# Mutating a nanobody against a UPF0029 domain protein

The starting design is a 121-residue nanobody that lies across a helix and neighboring strands of its target, a UPF0029 domain-containing protein from Rhabditida. All structures and binding effects described here are computed predictions, not measurements.

Target sequence: MLENVGSPIIYTLVTMVKNFLEVKLVLERLLENPKIARATHNIYAYRIIQSKDGRITRLQNCFDDGETGASSKMLQLLEKMRADNVLVIVSRWYGGIHLGPDRFRHITNLTYDILSKLEA

Starting nanobody: QVQLQESGGGLVQAGGSLRLSCAASGRTYRFDIMGWYRQAPGKERELVATINDGGSANYADSVRGRFTIARDNAKNTVYLQMNSLNPEDTAVYYCNAFAFRTRGGGAGDYWGQGTQVTVSS

Modelled complex:
């Protein structure tokens, strides 16, 4: 059986952030929602470029929350798209079926779709 | 309750070095990110360096190449080695630790009380 029976539910949030303190606030607020807090995985990646007094600070990071490799793929996508001052969070709930390596493709495709709409 | 305790600040001559330490105690977690911020009088608090639980670090441009951040996850401790200090590095340095998933299901953002670093010319 190769169908999507019991496929995981995926939600993606993309938001603009100016600095790491804003990243922390968004993540804190997101986890106040019990449905998100109970997700099997809450994965995030961000890129921030700050310019102050002619100096540029570049911050980027990602977090797998147990979905090994997923967040680094998201960060690579942000780098490829030159998406700066954004935070992407992907929440997943398993329905009993593991997607294996294809889960990375689902995560990156969803992230790409949302980021493409923000550029419009 | 998590408490962060900074140490290692003080007065140092320009060109000198200091090593800051910050240990987390109390109800502790493996933090996603630990780091250092600083605030000079009359200025906004600014990021100095962060390090994630895998050891990947980010630095402000003003300190890159002079400062090195490291962490010891077993001790829940973060360090900042500050070399080639200049008077512009004078500030109160604050330790920060962030856990995305606490035992209560929410995030935790914790700050130390700060330690003074003064660099004389």
């Amino acid at each position: 059986m190769l169908e999507n029976v019991g496929s995981p539910i995926i939600y993606t949030l993309v938001t603009m952030v100016k600095n790491f303190l804003e990243v922390k606030l968004v993540l804190e607020r997101l986890l106040e929602n019990p449905k998100i807090a109970r997700a099997t995985h809450n994965i995030y990646a961000y890129r921030i470029i700050q310019s102050k007094d002619g100096r540029i600070t570049r911050l980027q990071n990602c977090f797998d929350d147990g979905e090994t490799g997923a967040s680094s793929k998201m960060l690579q996508l942000l780098e490829k798209m030159r998406a700066d001052n954004v935070l992407v969070i992907v929440s997943r709930w398993y329905g009993g079926i593991h997607l294996g390596p294809d889960r990375f493709r689902h995560i990156t495709n969803l992230t790409y779709d949302i980021l493409s709409k923000l550029e419009a | 309750q998590v408490q962060l305790q900074e140490s290692g600040g003080g007065l140092v001559q320009a060109g000198g070095s200091l090593r800051l330490s910050c240990a987390a105690s109390g109800r502790t977690y493996r933090f996603d990110i630990m780091g250092w911020y600083r605030q000079a009088p009359g200025k906004e608090r600014e990021l100095v360096a962060t390090i994630n639980d895998g050891g990947s670090a980010n630095y402000a441009d003003s300190v890159r190449g002079r400062f090195t951040i490291a962490r010891d996850n077993a001790k829940n401790t973060v360090y900042l080695q500050m070399n080639s200090l200049n008077p512009e590095d004078t500030a109160v340095y604050y330790c920060n630790a962030f856990a995305f998933r606490t035992r209560g299901g929410g995030a935790g953002d914790y700050w130390g009380q700060g330690t003074q670093v003064t660099v004389s010319s």

Numbering is sequential along each chain, with no antibody scheme applied. In the nanobody's CDR3, Phe98 and Phe100 rest against the target around Leu27, while Arg101 and Asp109 form salt bridges with target Asp65 and Lys24. CDR2 hydrogen-bonds to the target's Gln60 and Asn61, and CDR1 and the framework add further contacts. Each design is built on the best one so far, the incumbent, and compared with it.

## 1. Position 106 in CDR3

With serine in place of Gly106, the design comes out ahead in the prediction and becomes the incumbent. Both residues only graze the target's Leu31, so the contacts don't explain the gain. Serine may make the glycine-rich loop less flexible.

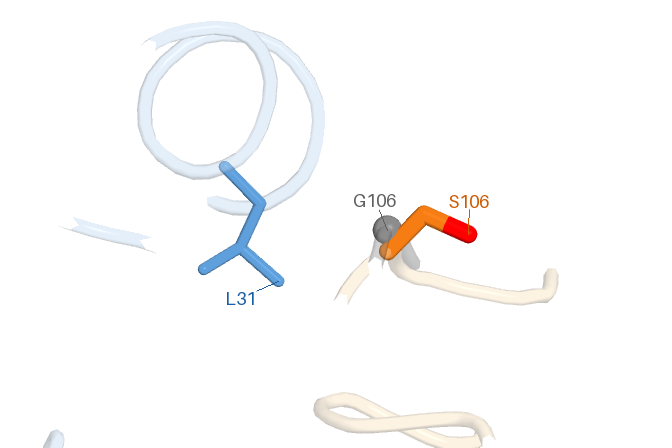
Serine in place of Gly106 near target Leu31, with the old side chain gray, the new one orange and target residues blue. In every panel, a dashed line is a polar contact in that particular model; only those that persist from model to model count as bonds in the text.

## 2. Position 100 in CDR3

Leucine in place of Phe100 is computed to be favorable and is carried forward. It keeps the ring's contacts with target Leu27, Leu31, Asn42, Tyr44 and Phe63, and adds Asp65. Elsewhere, the nanobody's Leu47 gains target Phe20, while its Asp61 and Arg101 stop resting against target Ile56 and Leu31, respectively. This largely hydrophobic site seems to suit a smaller, branched side chain.

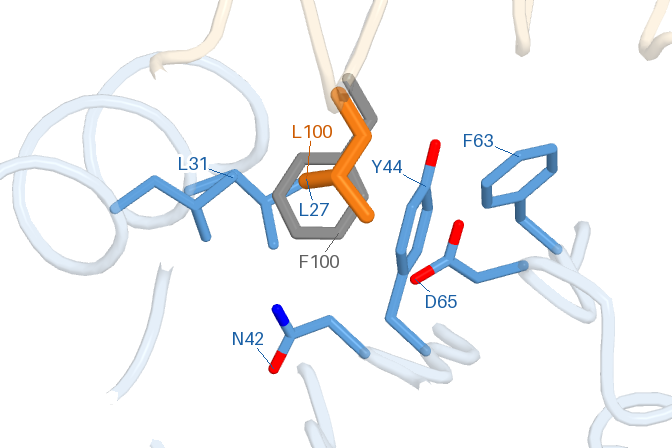
Leucine in place of Phe100, among target Leu27, Leu31, Asn42, Tyr44, Phe63 and Asp65.

## 3. Position 52 in CDR2

The modelled interface deteriorates with aspartate in place of Asn52, so the incumbent stays. Aspartate still hydrogen-bonds to target Asn61 but loses the bond to the Cys62 backbone, and nanobody Leu47 leaves target Phe20. A likely reason is that asparagine's amide can donate a hydrogen bond, which a carboxylate cannot.

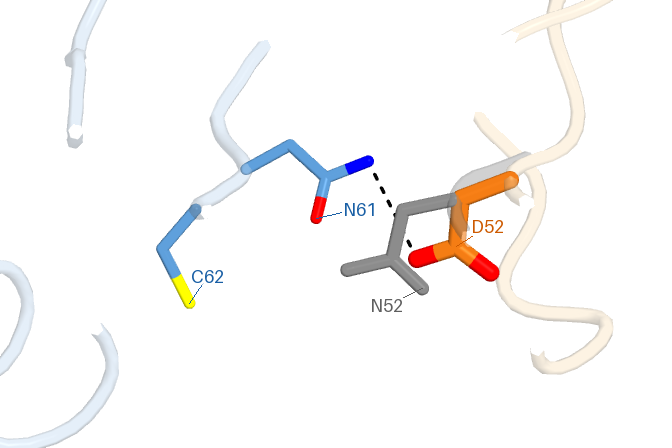
Aspartate in place of Asn52, beside target Asn61 and Cys62.

## 4. Positions 96 and 101 in CDR3

This design has lysine in place of Asn96 and glycine in place of Arg101, and it comes out far behind in the prediction. No reliable binding mode emerges. In the incumbent, Asn96 hydrogen-bonds to target Lys24, which might repel another lysine. Arg101 supplies the salt bridge to target Asp65 and hydrogen bonds to the backbone of Ala37 and Ala39, all requiring a side chain. Either mutation could be responsible.

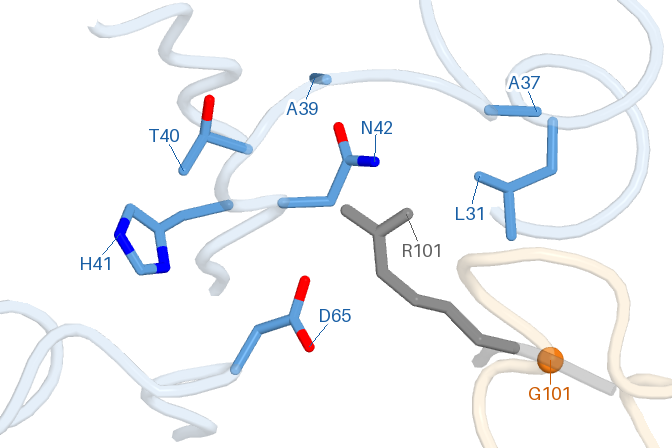
Glycine in place of Arg101, with target residues including Ala37, Ala39 and Asp65.

## 5. Position 107 in CDR3

Tryptophan in place of Ala107 is computed to be strongly unfavorable. Alanine's methyl group sits against Glu28 on the target helix, whereas the mutant cannot be placed with confidence. There is probably too little room for an indole ring.

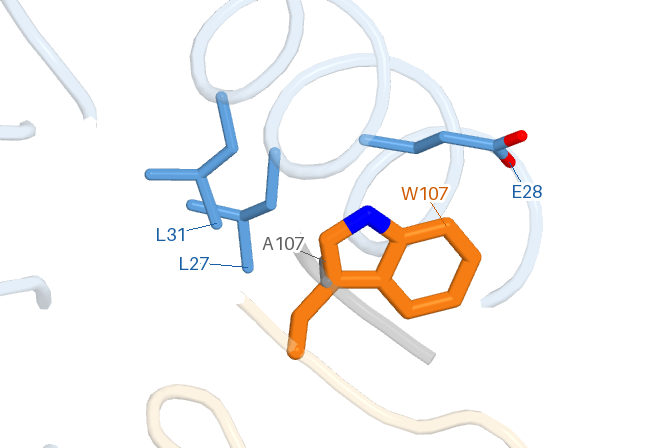
Tryptophan in place of Ala107, near target Leu27, Glu28 and Leu31.

## 6. Position 52 in CDR2

With lysine in place of Asn52, the modelled interface deteriorates sharply, leaving the nanobody's position uncertain. Lysine can donate hydrogen bonds, but it is long and charged, and presumably cannot reproduce asparagine's close pairing with target Asn61 and Cys62.

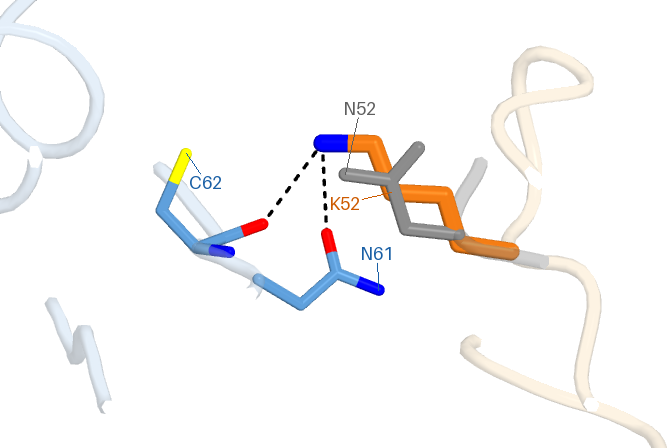
Lysine in place of Asn52, with target Asn61 and Cys62.

## 7. Position 52 in CDR2

Glutamate in place of Asn52 comes out far behind in the prediction. Aspartate at least held on to target Asn61, but here no dependable complex is found. Extra length may compound the lack of a donor for the target's Cys62 backbone.

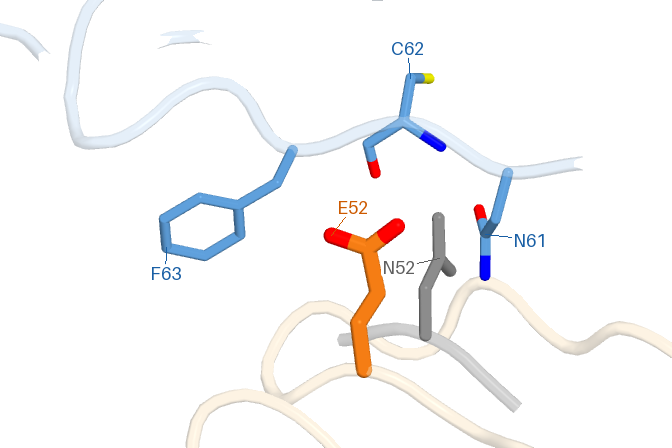
Glutamate in place of Asn52, near target Asn61, Cys62 and Phe63.

## 8. Position 107 in CDR3

Arginine in place of Ala107 is computed to be highly unfavorable. Although it could in principle pair with target Glu28, which alanine touches, the prediction settles on no convincing arrangement. Together with the tryptophan result, this suggests that space matters more here than complementary charge.

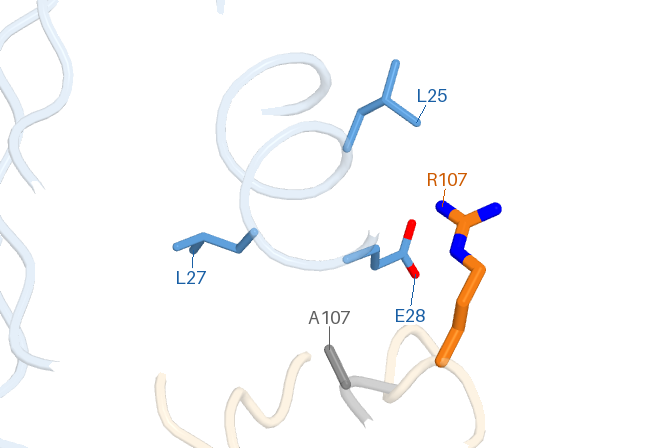
Arginine in place of Ala107, laid onto the incumbent's pose near target Leu25, Leu27 and Glu28.

## 9. Positions 101 and 105 in CDR3

With glutamine in place of both Arg101 and Gly105, the modelled interface deteriorates badly, and the docking is unreliable. Neutral glutamine cannot replace arginine's salt bridge to target Asp65, and it may crowd the spot where Gly105 brushes target Leu31 and Ala37. Both designs lacking Arg101 fare poorly, which points to that residue, but neither isolates it.

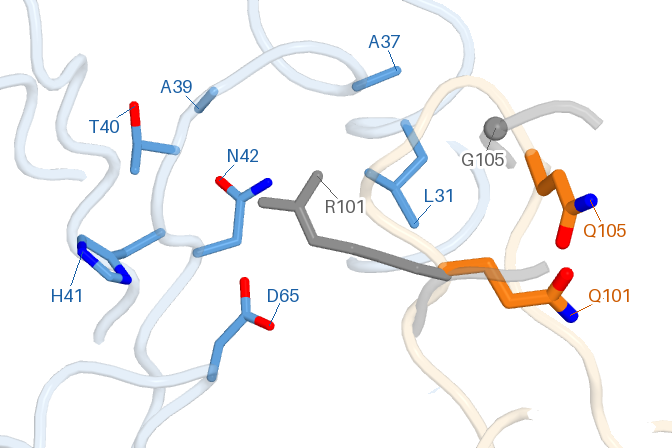
Glutamine in place of Arg101 and Gly105, with target residues including Leu31, Ala37, Ala39 and Asp65.

## 10. Position 100 in CDR3

Aspartate in place of Leu100 leaves the design far behind in the prediction, with no trustworthy placement. Leucine nestles among target Leu27, Leu31, Tyr44 and Phe63. Burying a carboxylate there is probably costly, especially with the target's Asp65 nearby.

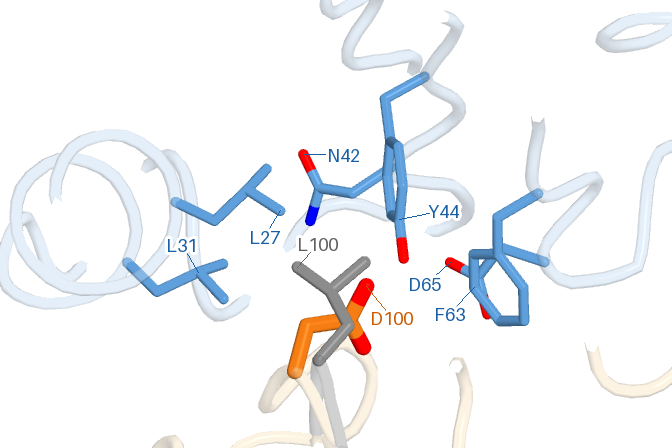
Aspartate in place of Leu100, among target Leu27, Leu31, Asn42, Tyr44, Phe63 and Asp65.

## 11. Position 98 in CDR3

Tryptophan in place of Phe98 is computed to be unfavorable. The larger ring keeps target Lys24 and Leu27 and also reaches Phe20 and Glu28. Nanobody Ile33 gains target Asn61, but nanobody Leu47 loses target Phe20. Touching more of the target does not guarantee a better fit, and the added bulk may shift neighboring residues.

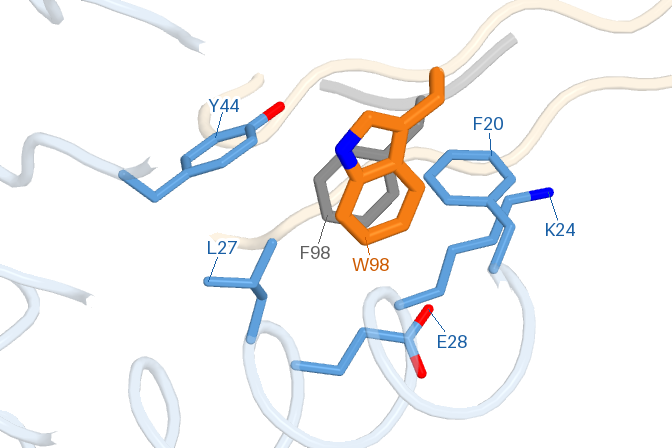
Tryptophan in place of Phe98, with target Phe20, Lys24, Leu27, Glu28 and Tyr44.

## 12. Position 109 in CDR3

The modelled interface deteriorates greatly with serine in place of Asp109, and no well-defined complex remains. Aspartate lies close to the like-charged target Glu28, but also forms a salt bridge with target Lys24. Serine removes both interactions, so the bridge appears to outweigh the repulsion.

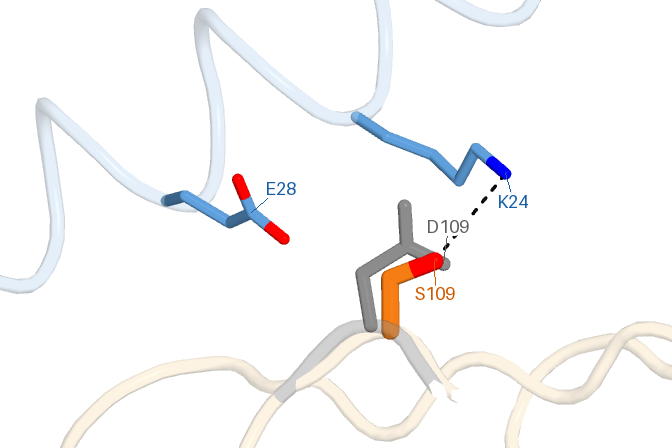
Serine in place of Asp109, beside target Lys24 and Glu28.

## 13. Position 98 in CDR3

Tyrosine in place of Phe98 comes out far behind in the prediction. It adds only a hydroxyl to the ring lying against target Lys24 and Leu27, yet the binding mode becomes uncertain. That hydroxyl might be buried without a partner, though the contacts don't show why tyrosine fares worse than tryptophan.

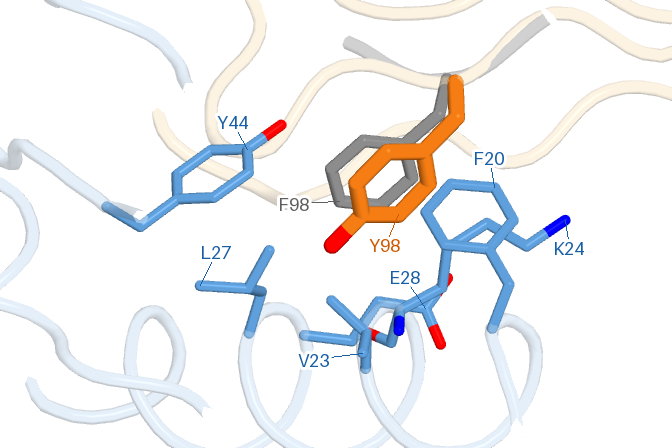
Tyrosine in place of Phe98, laid onto the incumbent's pose near target residues including Phe20, Lys24, Leu27 and Tyr44.

## 14. Position 58 in CDR2 and position 96 in CDR3

With aspartate in place of Asn58 and phenylalanine in place of Asn96, the modelled interface improves greatly, and this design becomes the incumbent. Asp58 keeps the hydrogen bond to the target's Gln60 backbone and now leans on Gln60 instead of Leu59. Phe96 trades a hydrogen bond to target Lys24 for contact with Phe20, plausibly a good match between two hydrophobic rings.

The rest of the nanobody adjusts too. Ile33 gains target Tyr44, while framework Lys43 forms a salt bridge with target Asp53 and framework Glu46 meets target Lys52. Nanobody Asn52, Ser62 and Leu100 lose close packing with target Asn61, Arg55 and Asp65, respectively. Since the mutations arrive together, neither can be credited alone.

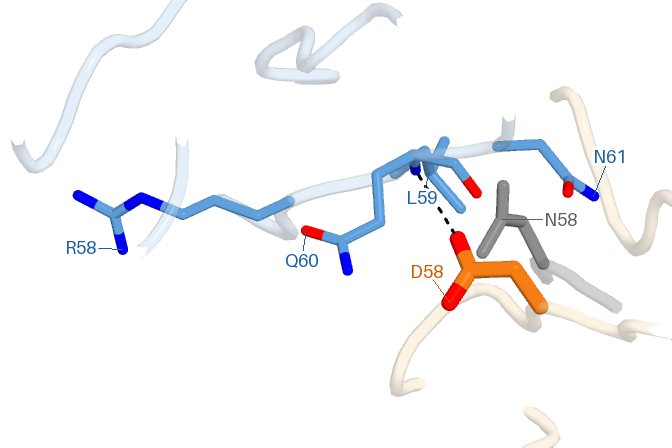
Aspartate in place of Asn58, beside target Arg58, Leu59, Gln60 and Asn61.

## 15. Position 56 in CDR2

Proline in place of Ser56 is computed to be unfavorable, so the incumbent stands. Both residues hydrogen-bond to target Asn61 through their own backbone, leaving the setback unexplained by contacts. Proline's rigid ring may strain the loop.

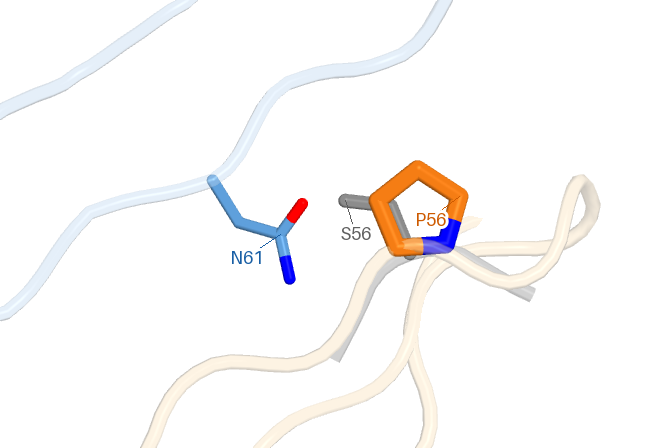
Proline in place of Ser56, next to target Asn61.

## 16. Position 52 in CDR2

With serine in place of Asn52, the design comes out far behind in the prediction. Serine appears too short, only skimming target Asn61 and Cys62 where asparagine hydrogen-bonds to both. Nanobody Ser56 gains a hydrogen bond to target Asn61, but Ile33 loses target Tyr46, and framework Lys43 and Glu46 lose target Asp53 and Lys52.

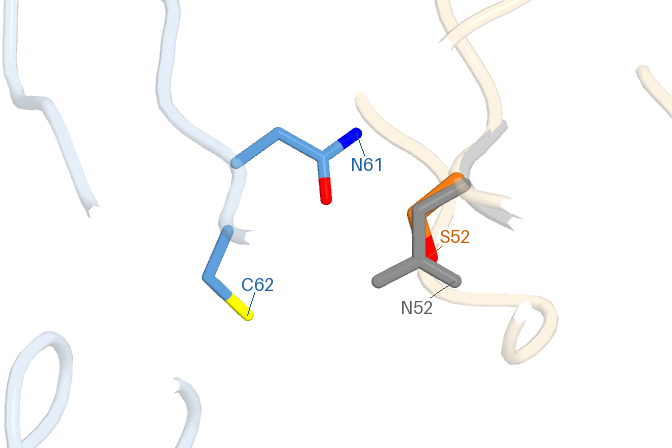
Serine in place of Asn52, beside target Asn61 and Cys62.

## What this target wants from a binder

Design 14 is the best overall, carrying Asp58, Phe96, Leu100 and Ser106. It comes out far ahead of the start in the prediction, with a confidently modelled interface.

Its sequence: QVQLQESGGGLVQAGGSLRLSCAASGRTYRFDIMGWYRQAPGKERELVATINDGGSADYADSVRGRFTIARDNAKNTVYLQMNSLNPEDTAVYYCFAFALRTRGGSAGDYWGQGTQVTVSS

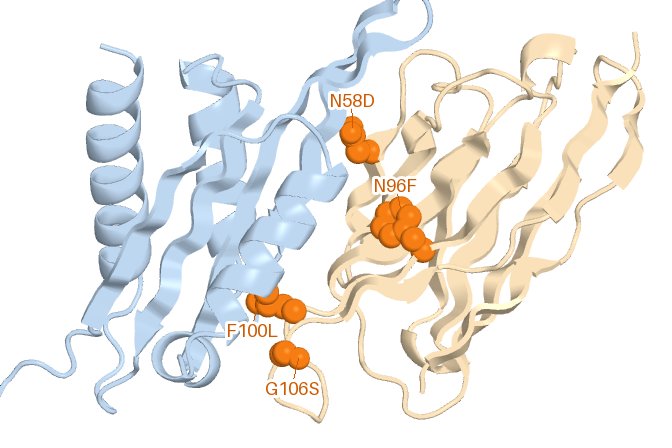
The whole final complex, with the target pale blue, the nanobody pale orange and side chains that differ from the start as orange spheres.

The predictions favor a well-fitted hydrophobic center in CDR3: leucine at 100 between the target's helix and strands, and phenylalanine at 98 against target Lys24 and Leu27. Phenylalanine at 96 joins nanobody Ile33 and Leu47 around target Phe20, though its benefit is seen only together with Asp58.

Around that center, they favor specific polar partners. Nanobody Asp109 pairs with target Lys24, and Arg101 with target Asp65 and nearby backbone, although arginine is never replaced on its own. In CDR2, Asp58 bonds to the target's Gln60 backbone, while asparagine at 52 seems to have the length and neutral amide needed for target Asn61 and Cys62, beating all four replacements. Alanine suits 107, and serine is preferred to glycine at 106.

The predictions argue against bulky residues at 107, tryptophan or tyrosine at 98, a negative charge at 100, proline at 56, and giving up the salt bridge at 109.